The target is the hydrogenase assembly chaperone HypC/HupF from Sutterellaceae. Its binding site combines strand residues, several of them hydrophobic, with neighbouring loops rich in aspartate. The binder is an antibody Fv, numbered sequentially along each chain. All structures and outcomes here are computed predictions, unverified by measurement.

Target sequence: MCLAIPARITRVADDGRTAEADIGGIEKSIDVSLIDDPKPDDWVIVHVGFALNRISPEEAAETLKLINAEGGLS

Starting design: VH: EVQLQQSGAELVKPGASVKLSCTASGFSITNNFMHWVKQRPEKGLEWIGRIYPYVNLLKYDPKFQDKATITADTSSNTAYLQLSSLTSEDTAVYYCAGGEPLAMNYWGQGTTLTVSS VL: DIQMTQSPASLSASVGETVTITCRASGNIRYRLAWYQQKQGKSPQLLVYNADTLADGVPSRFSGSGSGTQYSLKINSLQPEDFGSYYCQHVSADSGTFGGGTKLEIK

Backbone model:
């Protein structure tokens, strides 16, 4: 199953195109080229390696709750 | 081969609504942005909005927020644009487009909408 | 909202000339820009994305450049098939705003 997963940006590269993000407790590199002015602590929805949109911390928590109820992140 | 096939030309009266369709073949719309674009000769290209169907993630240009409704049916691989309260200003060619997150790679052939009083 | 100002609105040139079309954003869009070509009676086609990356199959005589608020499309050695309209677009999760377009006509 290909999931759209909440991620918290931890660091943005100098070119503003890539970022490190915390995805389910694991830090991974993601593409943030669609996100205007990405910053550390922004929450985003990530699908197939791309940040698709910025989301609120509340939306992120709700989505993670649903994902964990469906069998968790792998 | 990727193809976006749009519904046929529409001739409608002011005040009515219309729903235009865009069916993809050669890729799934579920995991791709699908965009709608309006073109009048004197106005150029105007972005209406887009949808990411997998999570129903919608965004509209503010000018179209009260005019347009974008939906998708992933089972038929079809995106839709509904336009309400039509006026002569809505007479245009409407394109669907989609593909890669960073750009609009694939374009439909366009649907001509004529709103005639 | 970010507005895109494209210039010139129209341009006349001869085959073999080099032309440049510019697009200015009302705020820093940090390379989030695409260029499209539209020939008369046809759908638009992607030329450039990420400001400077050529789309697959686009001839190398096309190039994009720029940063911040100022971006350009350059067409070297114009060919007969290059005449038509050109559009820039700010592409992000929150925006898809197009510039006003440039009609490139044969002189």
């Amino acid at each position: 199953m290909c999931l759209a997963i909440p991620a918290r940006i931890t660091r943005v590269a100098d070119d503003g195109r890539t970022a490190e993000a915390d995805i389910g407790g694991i830090e991974k590199s993601i593409d943030v080229s669609l996100i205007d002015d990405p910053k550390p602590d922004d929450w985003v929805i990530v699908h197939v390696g791309f940040a698709l949109n910025r989301i609120s911390p509340e939306e992120a928590a709700e989505t993670l709750k649903l994902i964990n109820a469906e069998g968790g992140l792998s | 081969e990727v193809q976006l096939q749009q519904s046929g030309a529409e001739l409608v009266k002011p005040g009515a609504s219309v729903k235009l369709s865009c069916t993809a073949s050669g890729f799934s719309i579920t995991n791709n942005f699908m965009h709608w674009v309006k073109q009048r000769p004197e106005k150029g290209l105007e972005w209406i909005g887009r949808i990411y169907p997998y999570v129903n993630l919608l965004k509209y240009d503010p000018k179209f927020q009260d005019k347009a409704t974008i939906t998708a049916d992933t089972s038929s691989n079809t995106a839709y644009l509904q336009l309400s309260s039509l006026t002569s200003e809505d007479t245009a060619v409407y394109y669907c487009a989609g593909g890669e997150p960073l750009a609009m790679n694939y374009w439909g052939q366009g649907t001509t909408l004529t709103v005639s009083s | 909202d970010i507005q895109m100002t494209q210039s010139p609105a129209s341009l006349s040139a001869s085959v073999g000339e080099t032309v440049t079309i510019t697009c200015r954003a009302s705020g820093n869009i940090r390379y989030r820009l695409a260029w499209y070509q539209q020939k008369q009676g046809k759908s638009p086609q992607l030329l450039v994305y990420n400001a400077d990356t050529l789309a697959d199959g686009v001839p190398s005589r096309f190039s994009g450049s720029g940063s911040g608020t100022q971006y350009s499309l350059k067409i070297n050695s114009l060919q007969p098939e290059d005449f038509g309209s050109y559009y820039c677009q700010h592409v992000s999760a929150d925006s898809g705003t197009f510039g006003g377009g440039t009609k490139l006509e044969i002189k």

Initially, the heavy chain covers target H47, F50, L52 and N53, while the light chain meets the target loops around G16 and D36. Both chains contact target L34.

## Trial 1

For light R32→D, D52→N and A93→L, the predicted binding verdict is strongly unfavorable. The variant cannot be placed reliably on the target. Light R32 originally hydrogen-bonds to the backbone of target G16, V32, S33 and I35. Aspartate is too short and lacks the donors to do this, a plausible cause, although the other swaps may contribute.

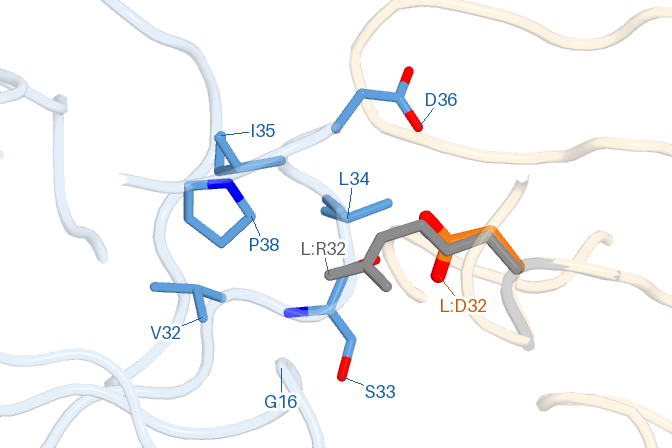
Light R32→D near target G16 and V32 to D36, with the variant laid onto the earlier pose (old side chain gray, new orange, target blue). Here and below, any dashes link polar atoms that lie close in one sampled model; a bond that most other predictions lack is treated as absent in the text.

## Trial 2

With light R30→S, the binder is predicted to bind much as before. The arginine hydrogen-bonds to the backbone of target D14 and lies against D15 and G16, whereas serine makes no lasting contact. These interactions therefore appear dispensable here. The starting design remains the running best.

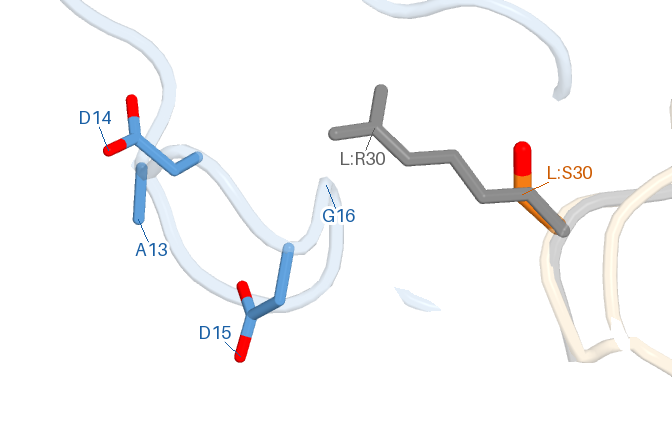
Light R30→S beside target A13, D14, D15 and G16.

## Trial 3

Heavy R50→K is predicted to be favorable for binding. The lysine gives up the arginine's hydrogen bond to target N53, but heavy K59 supplies one instead, and light D52 gains a salt bridge with target R17. The benefit thus seems indirect. The swap enters the running best.

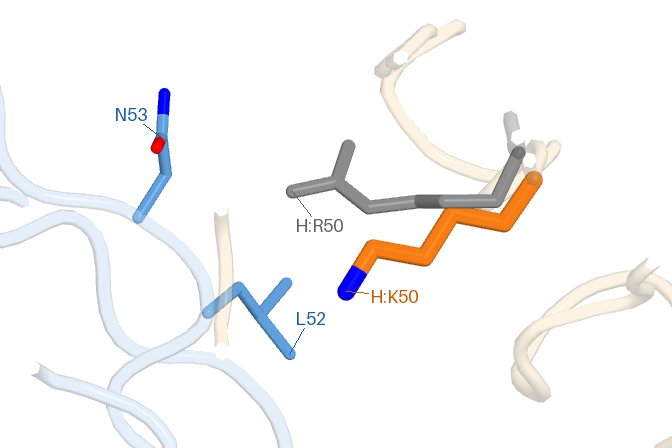
Heavy R50→K beside target L52 and N53.

## Trial 4

For heavy F33→N with light A93→S and S95→H, the predicted verdict is neutral. Heavy N33 exchanges the ring's nonpolar contacts with target L34 and L52 for hydrogen bonds to N53 and the L52 backbone. Light S93 adds a bond to the target R54 backbone, and light H95 one to target D36. Heavy Y52 and Y54, however, lose their bonds to target H47 and C2, respectively, perhaps cancelling the gains. Nothing is carried forward.

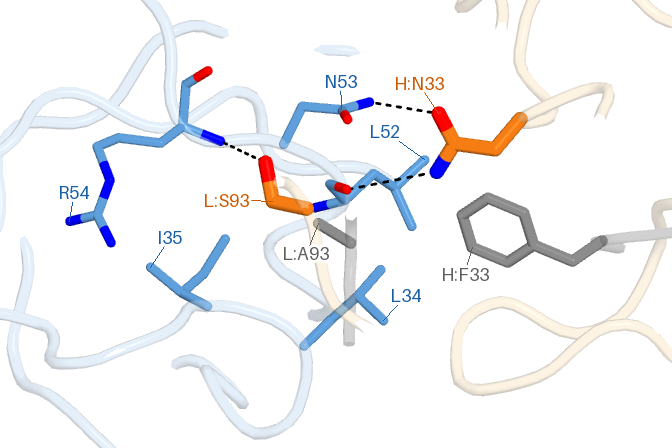
Light A93→S and heavy F33→N near target L34, I35, L52, N53 and R54.

## Trial 5

With heavy L102→V and light R32→K and S92→A, the binder is expected to bind less readily. The shorter valine keeps target F50 but loses S33 and L34. Lysine retains the positive charge without reproducing arginine's backbone hydrogen bonds, and light A92 and H90 no longer bond to target D36. Any of these losses could matter, and the swaps are dropped.

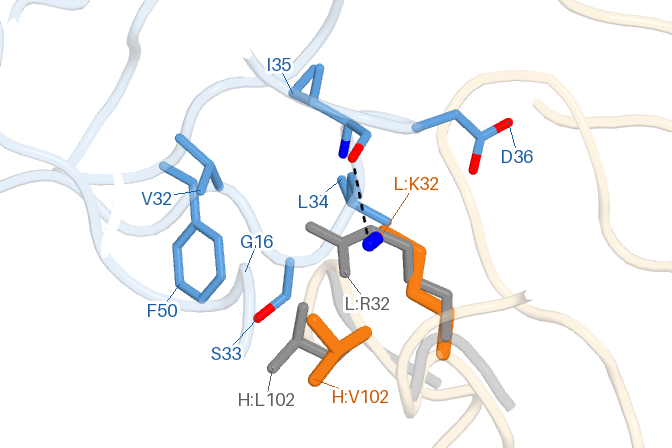
Light R32→K and heavy L102→V near target G16, V32 to D36, and F50.

## Trial 6

Heavy F33→N alone is predicted to be strongly unfavorable for binding. The pose moves, and the asparagine only grazes target L52 and N53, without the hydrogen bonds it forms in trial 4. The ring's hydrophobic contacts apparently go uncompensated, suggesting that the light-chain swaps in that trial together offset the cost. The running best is unchanged.

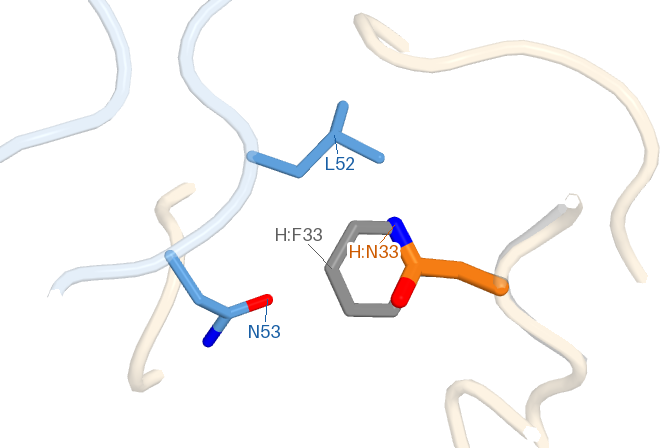
Heavy F33→N beside target L52 and N53, with the old binder laid onto the new pose.

## Trial 7

For heavy N31→T and L102→F with light Y31→R, the predicted verdict is unfavorable. Heavy T31 loses target H47, and heavy F102 keeps target L34 and F50 but not S33. Light R31 loses the tyrosine's contact with target R17, possibly through charge repulsion. The binder also repositions, separating heavy Y52 from target H47. No swap is kept.

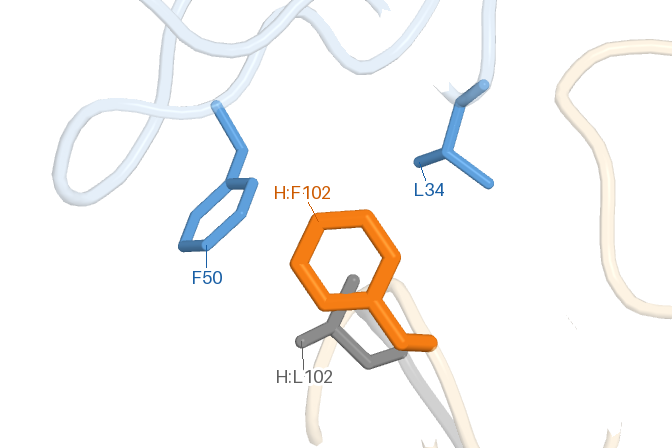
Heavy L102→F beside target L34 and F50, with the old binder laid onto the new pose.

## Trial 8

With heavy F33→L, K59→F and L102→F, the binder is predicted to bind far less readily. No dependable binding arrangement emerges, so the new contacts are unknown. The swaps reshape both side chains flanking target L34 and remove a hydrogen-bond donor to target N53, but their effects cannot be separated. All are discarded.

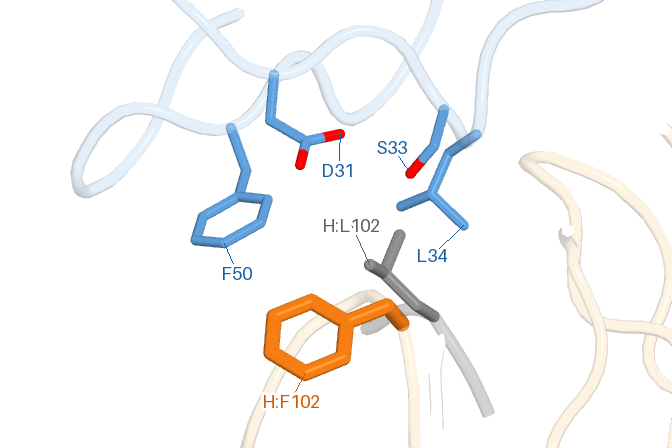
Heavy L102→F near target D31, S33, L34 and F50.

## Trial 9

Heavy V55→L is predicted to be neutral for binding. The longer leucine rests against target A4, which valine only brushes, while heavy F33 loses target L34 and heavy L57 loses target L52. This looks like an even exchange of nonpolar contacts, and the running best keeps valine.

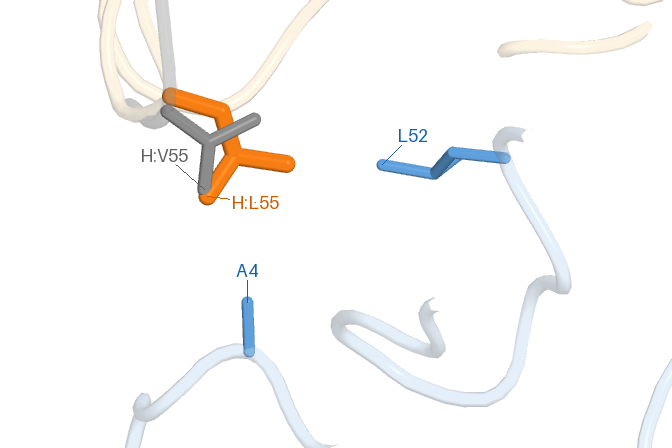
Heavy V55→L near target A4 and L52.

## Trial 10

For heavy Y54→L with light Y31→W and D94→I, the predicted verdict is unfavorable. Heavy L54 retains target H47 but loses A4 and the hydrogen bond to the C2 backbone. Light W31 preserves contact with target R17, and light I94 adds little. Light R32 gains a salt bridge with target D36 while losing backbone bonds to G16 and V32, possibly a poor trade. The variant is set aside.

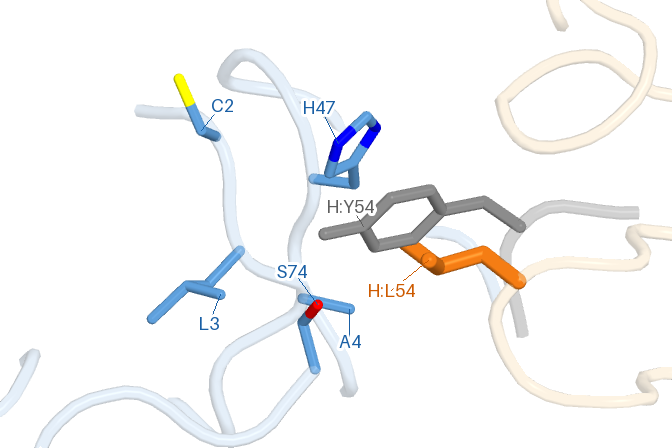
Heavy Y54→L near target C2, L3, A4, H47 and S74.

## Trial 11

With light S92→T, the binder is expected to bind more readily. Threonine only skims target L34 and D36, and both it and light H90 lack the earlier hydrogen bonds to D36. Light R30 instead leaves the target D14 backbone to form salt bridges with D36 and D37. This charge pairing may explain the gain, and the swap joins the running best.

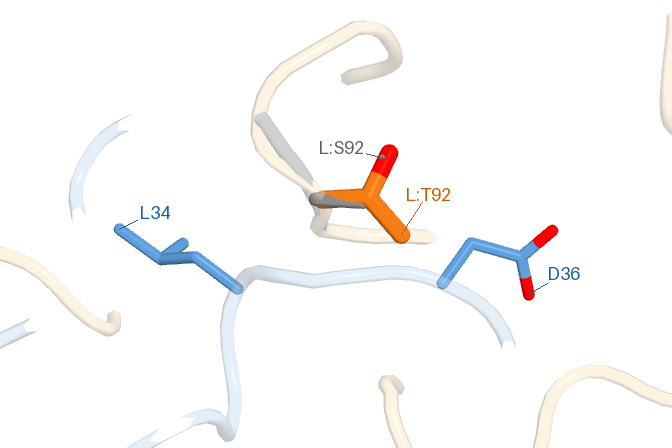
Light S92→T beside target L34 and D36.

## Trial 12

The combination of heavy Y54→F with light R30→Y and Y31→G is predicted to be strongly unfavorable. Lacking the hydroxyl, heavy F54 loses the bond to target C2 and lies against L3 rather than A4 and H47. Neutral light Y30 cannot maintain the salt bridges to target D36 and D37. Light G31 offers little contact, and light D52 separates from target R17. Lost charge pairing probably contributes, and the swaps are rejected.

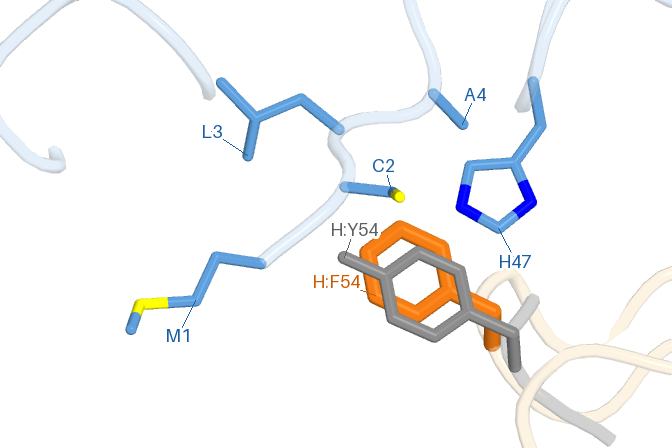
Heavy Y54→F near target M1 to A4 and H47.

## Trial 13

For heavy F33→N and P101→F with light S95→H, the predicted verdict is favorable. In an altered pose, heavy F101 spreads over target H47, V48, F50 and L52, where proline meets only F50. Heavy N33 hydrogen-bonds to target N53 and the L52 backbone, heavy K50 bonds to N53, and light H95 leans against target D36. Heavy Y52 moves from target H47 to I45 and N53.

The new ring may replace the hydrophobic contact surrendered at heavy 33, although no swap can be credited individually. All three enter the running best.

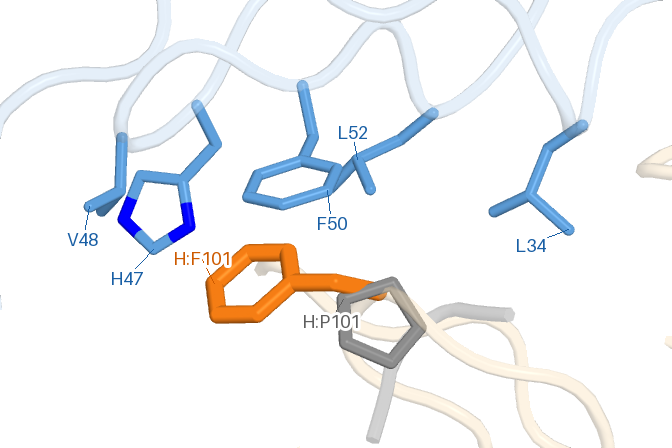
Heavy P101→F near target L34, H47, V48, F50 and L52.

## Trial 14

With heavy V55→L, the binder is now predicted to bind more readily. Valine has only glancing contacts with target I55, E59 and T63, whereas leucine settles against I45. Heavy Y54 relinquishes that residue and a bond to the target A4 backbone. Compared with trial 9, the altered pose seems to offer leucine a better hydrophobic partner. The swap is retained.

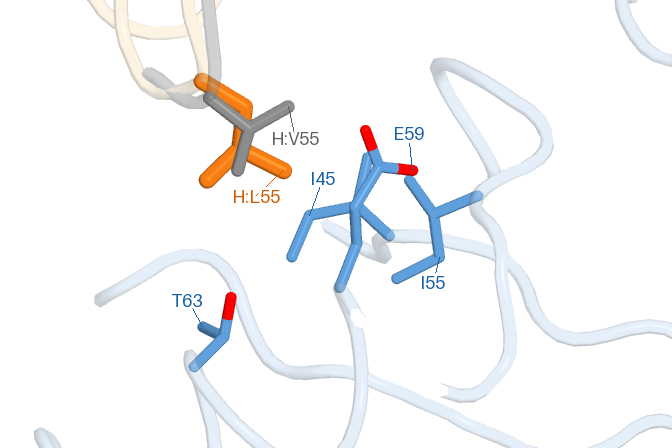
Heavy V55→L near target I45, I55, E59 and T63.

## Trial 15

The combination of light N50→F, D52→E and D94→T is predicted to be strongly unfavorable. Light F50 contacts target R17 and S33 but loses the hydrogen bond to R17. Light E52, despite keeping the negative charge, loses the salt bridge to that arginine. Light 94 stays clear of the target. The binder is displaced, and heavy N33 and K50 lose their hydrogen bonds, suggesting that the disturbance spreads across both chains. The running best stands.

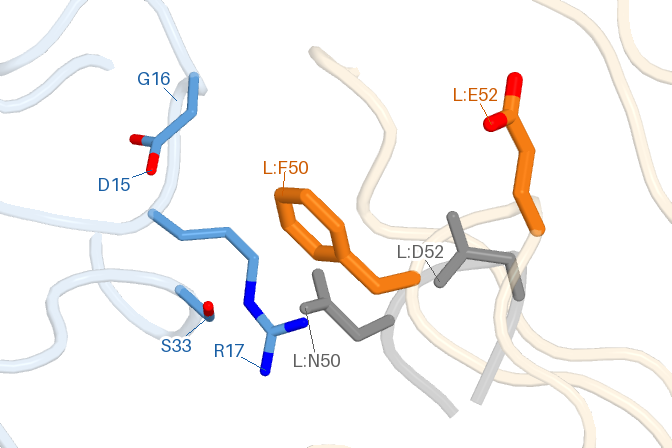
Light N50→F and D52→E near target D15, G16, R17 and S33.

## Final design

The overall best comes from trial 14 and is predicted to bind far better than the start, with a confidently modelled interface. It carries heavy F33→N, R50→K, V55→L and P101→F, plus light S92→T and S95→H.

Final sequence: VH: EVQLQQSGAELVKPGASVKLSCTASGFSITNNNMHWVKQRPEKGLEWIGKIYPYLNLLKYDPKFQDKATITADTSSNTAYLQLSSLTSEDTAVYYCAGGEFLAMNYWGQGTTLTVSS VL: DIQMTQSPASLSASVGETVTITCRASGNIRYRLAWYQQKQGKSPQLLVYNADTLADGVPSRFSGSGSGTQYSLKINSLQPEDFGSYYCQHVTADHGTFGGGTKLEIK

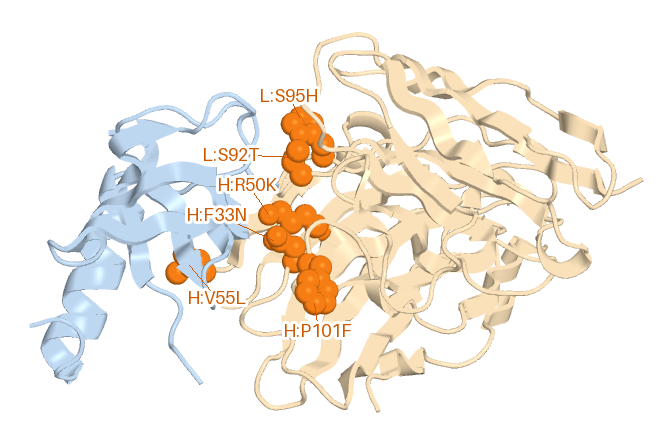
The final complex, with the target pale blue, the binder pale orange and side chains that differ from the start as orange spheres.

## What the target wants

On the light chain, the predictions favor R32 donating hydrogen bonds to the target's loop backbone, N50 and D52 engaging target R17, and Y31 lying beside it. Light A93 bonds backbone to backbone with target L34. Threonine is preferred to serine at light 92, apparently indirectly. Light R30 is less fixed, ending back at target D14.

On the heavy chain, they favor nonpolar surfaces against the target's hydrophobic residues: Y52 and L55 at I45, Y54 at A4, and L102 at F50. Polar heavy N33 and K50 suit target N53. Heavy N33 is favored only together with heavy F101 and light H95, although the F101 contacts of trial 13 are not evident in the final model.

The clearest change to avoid is heavy F33→N without supporting swaps. Replacing light R32 or Y31, heavy Y54 or L102, or the light N50 and D52 pair also accompanies weaker predicted binding, though always in combinations that leave individual effects uncertain.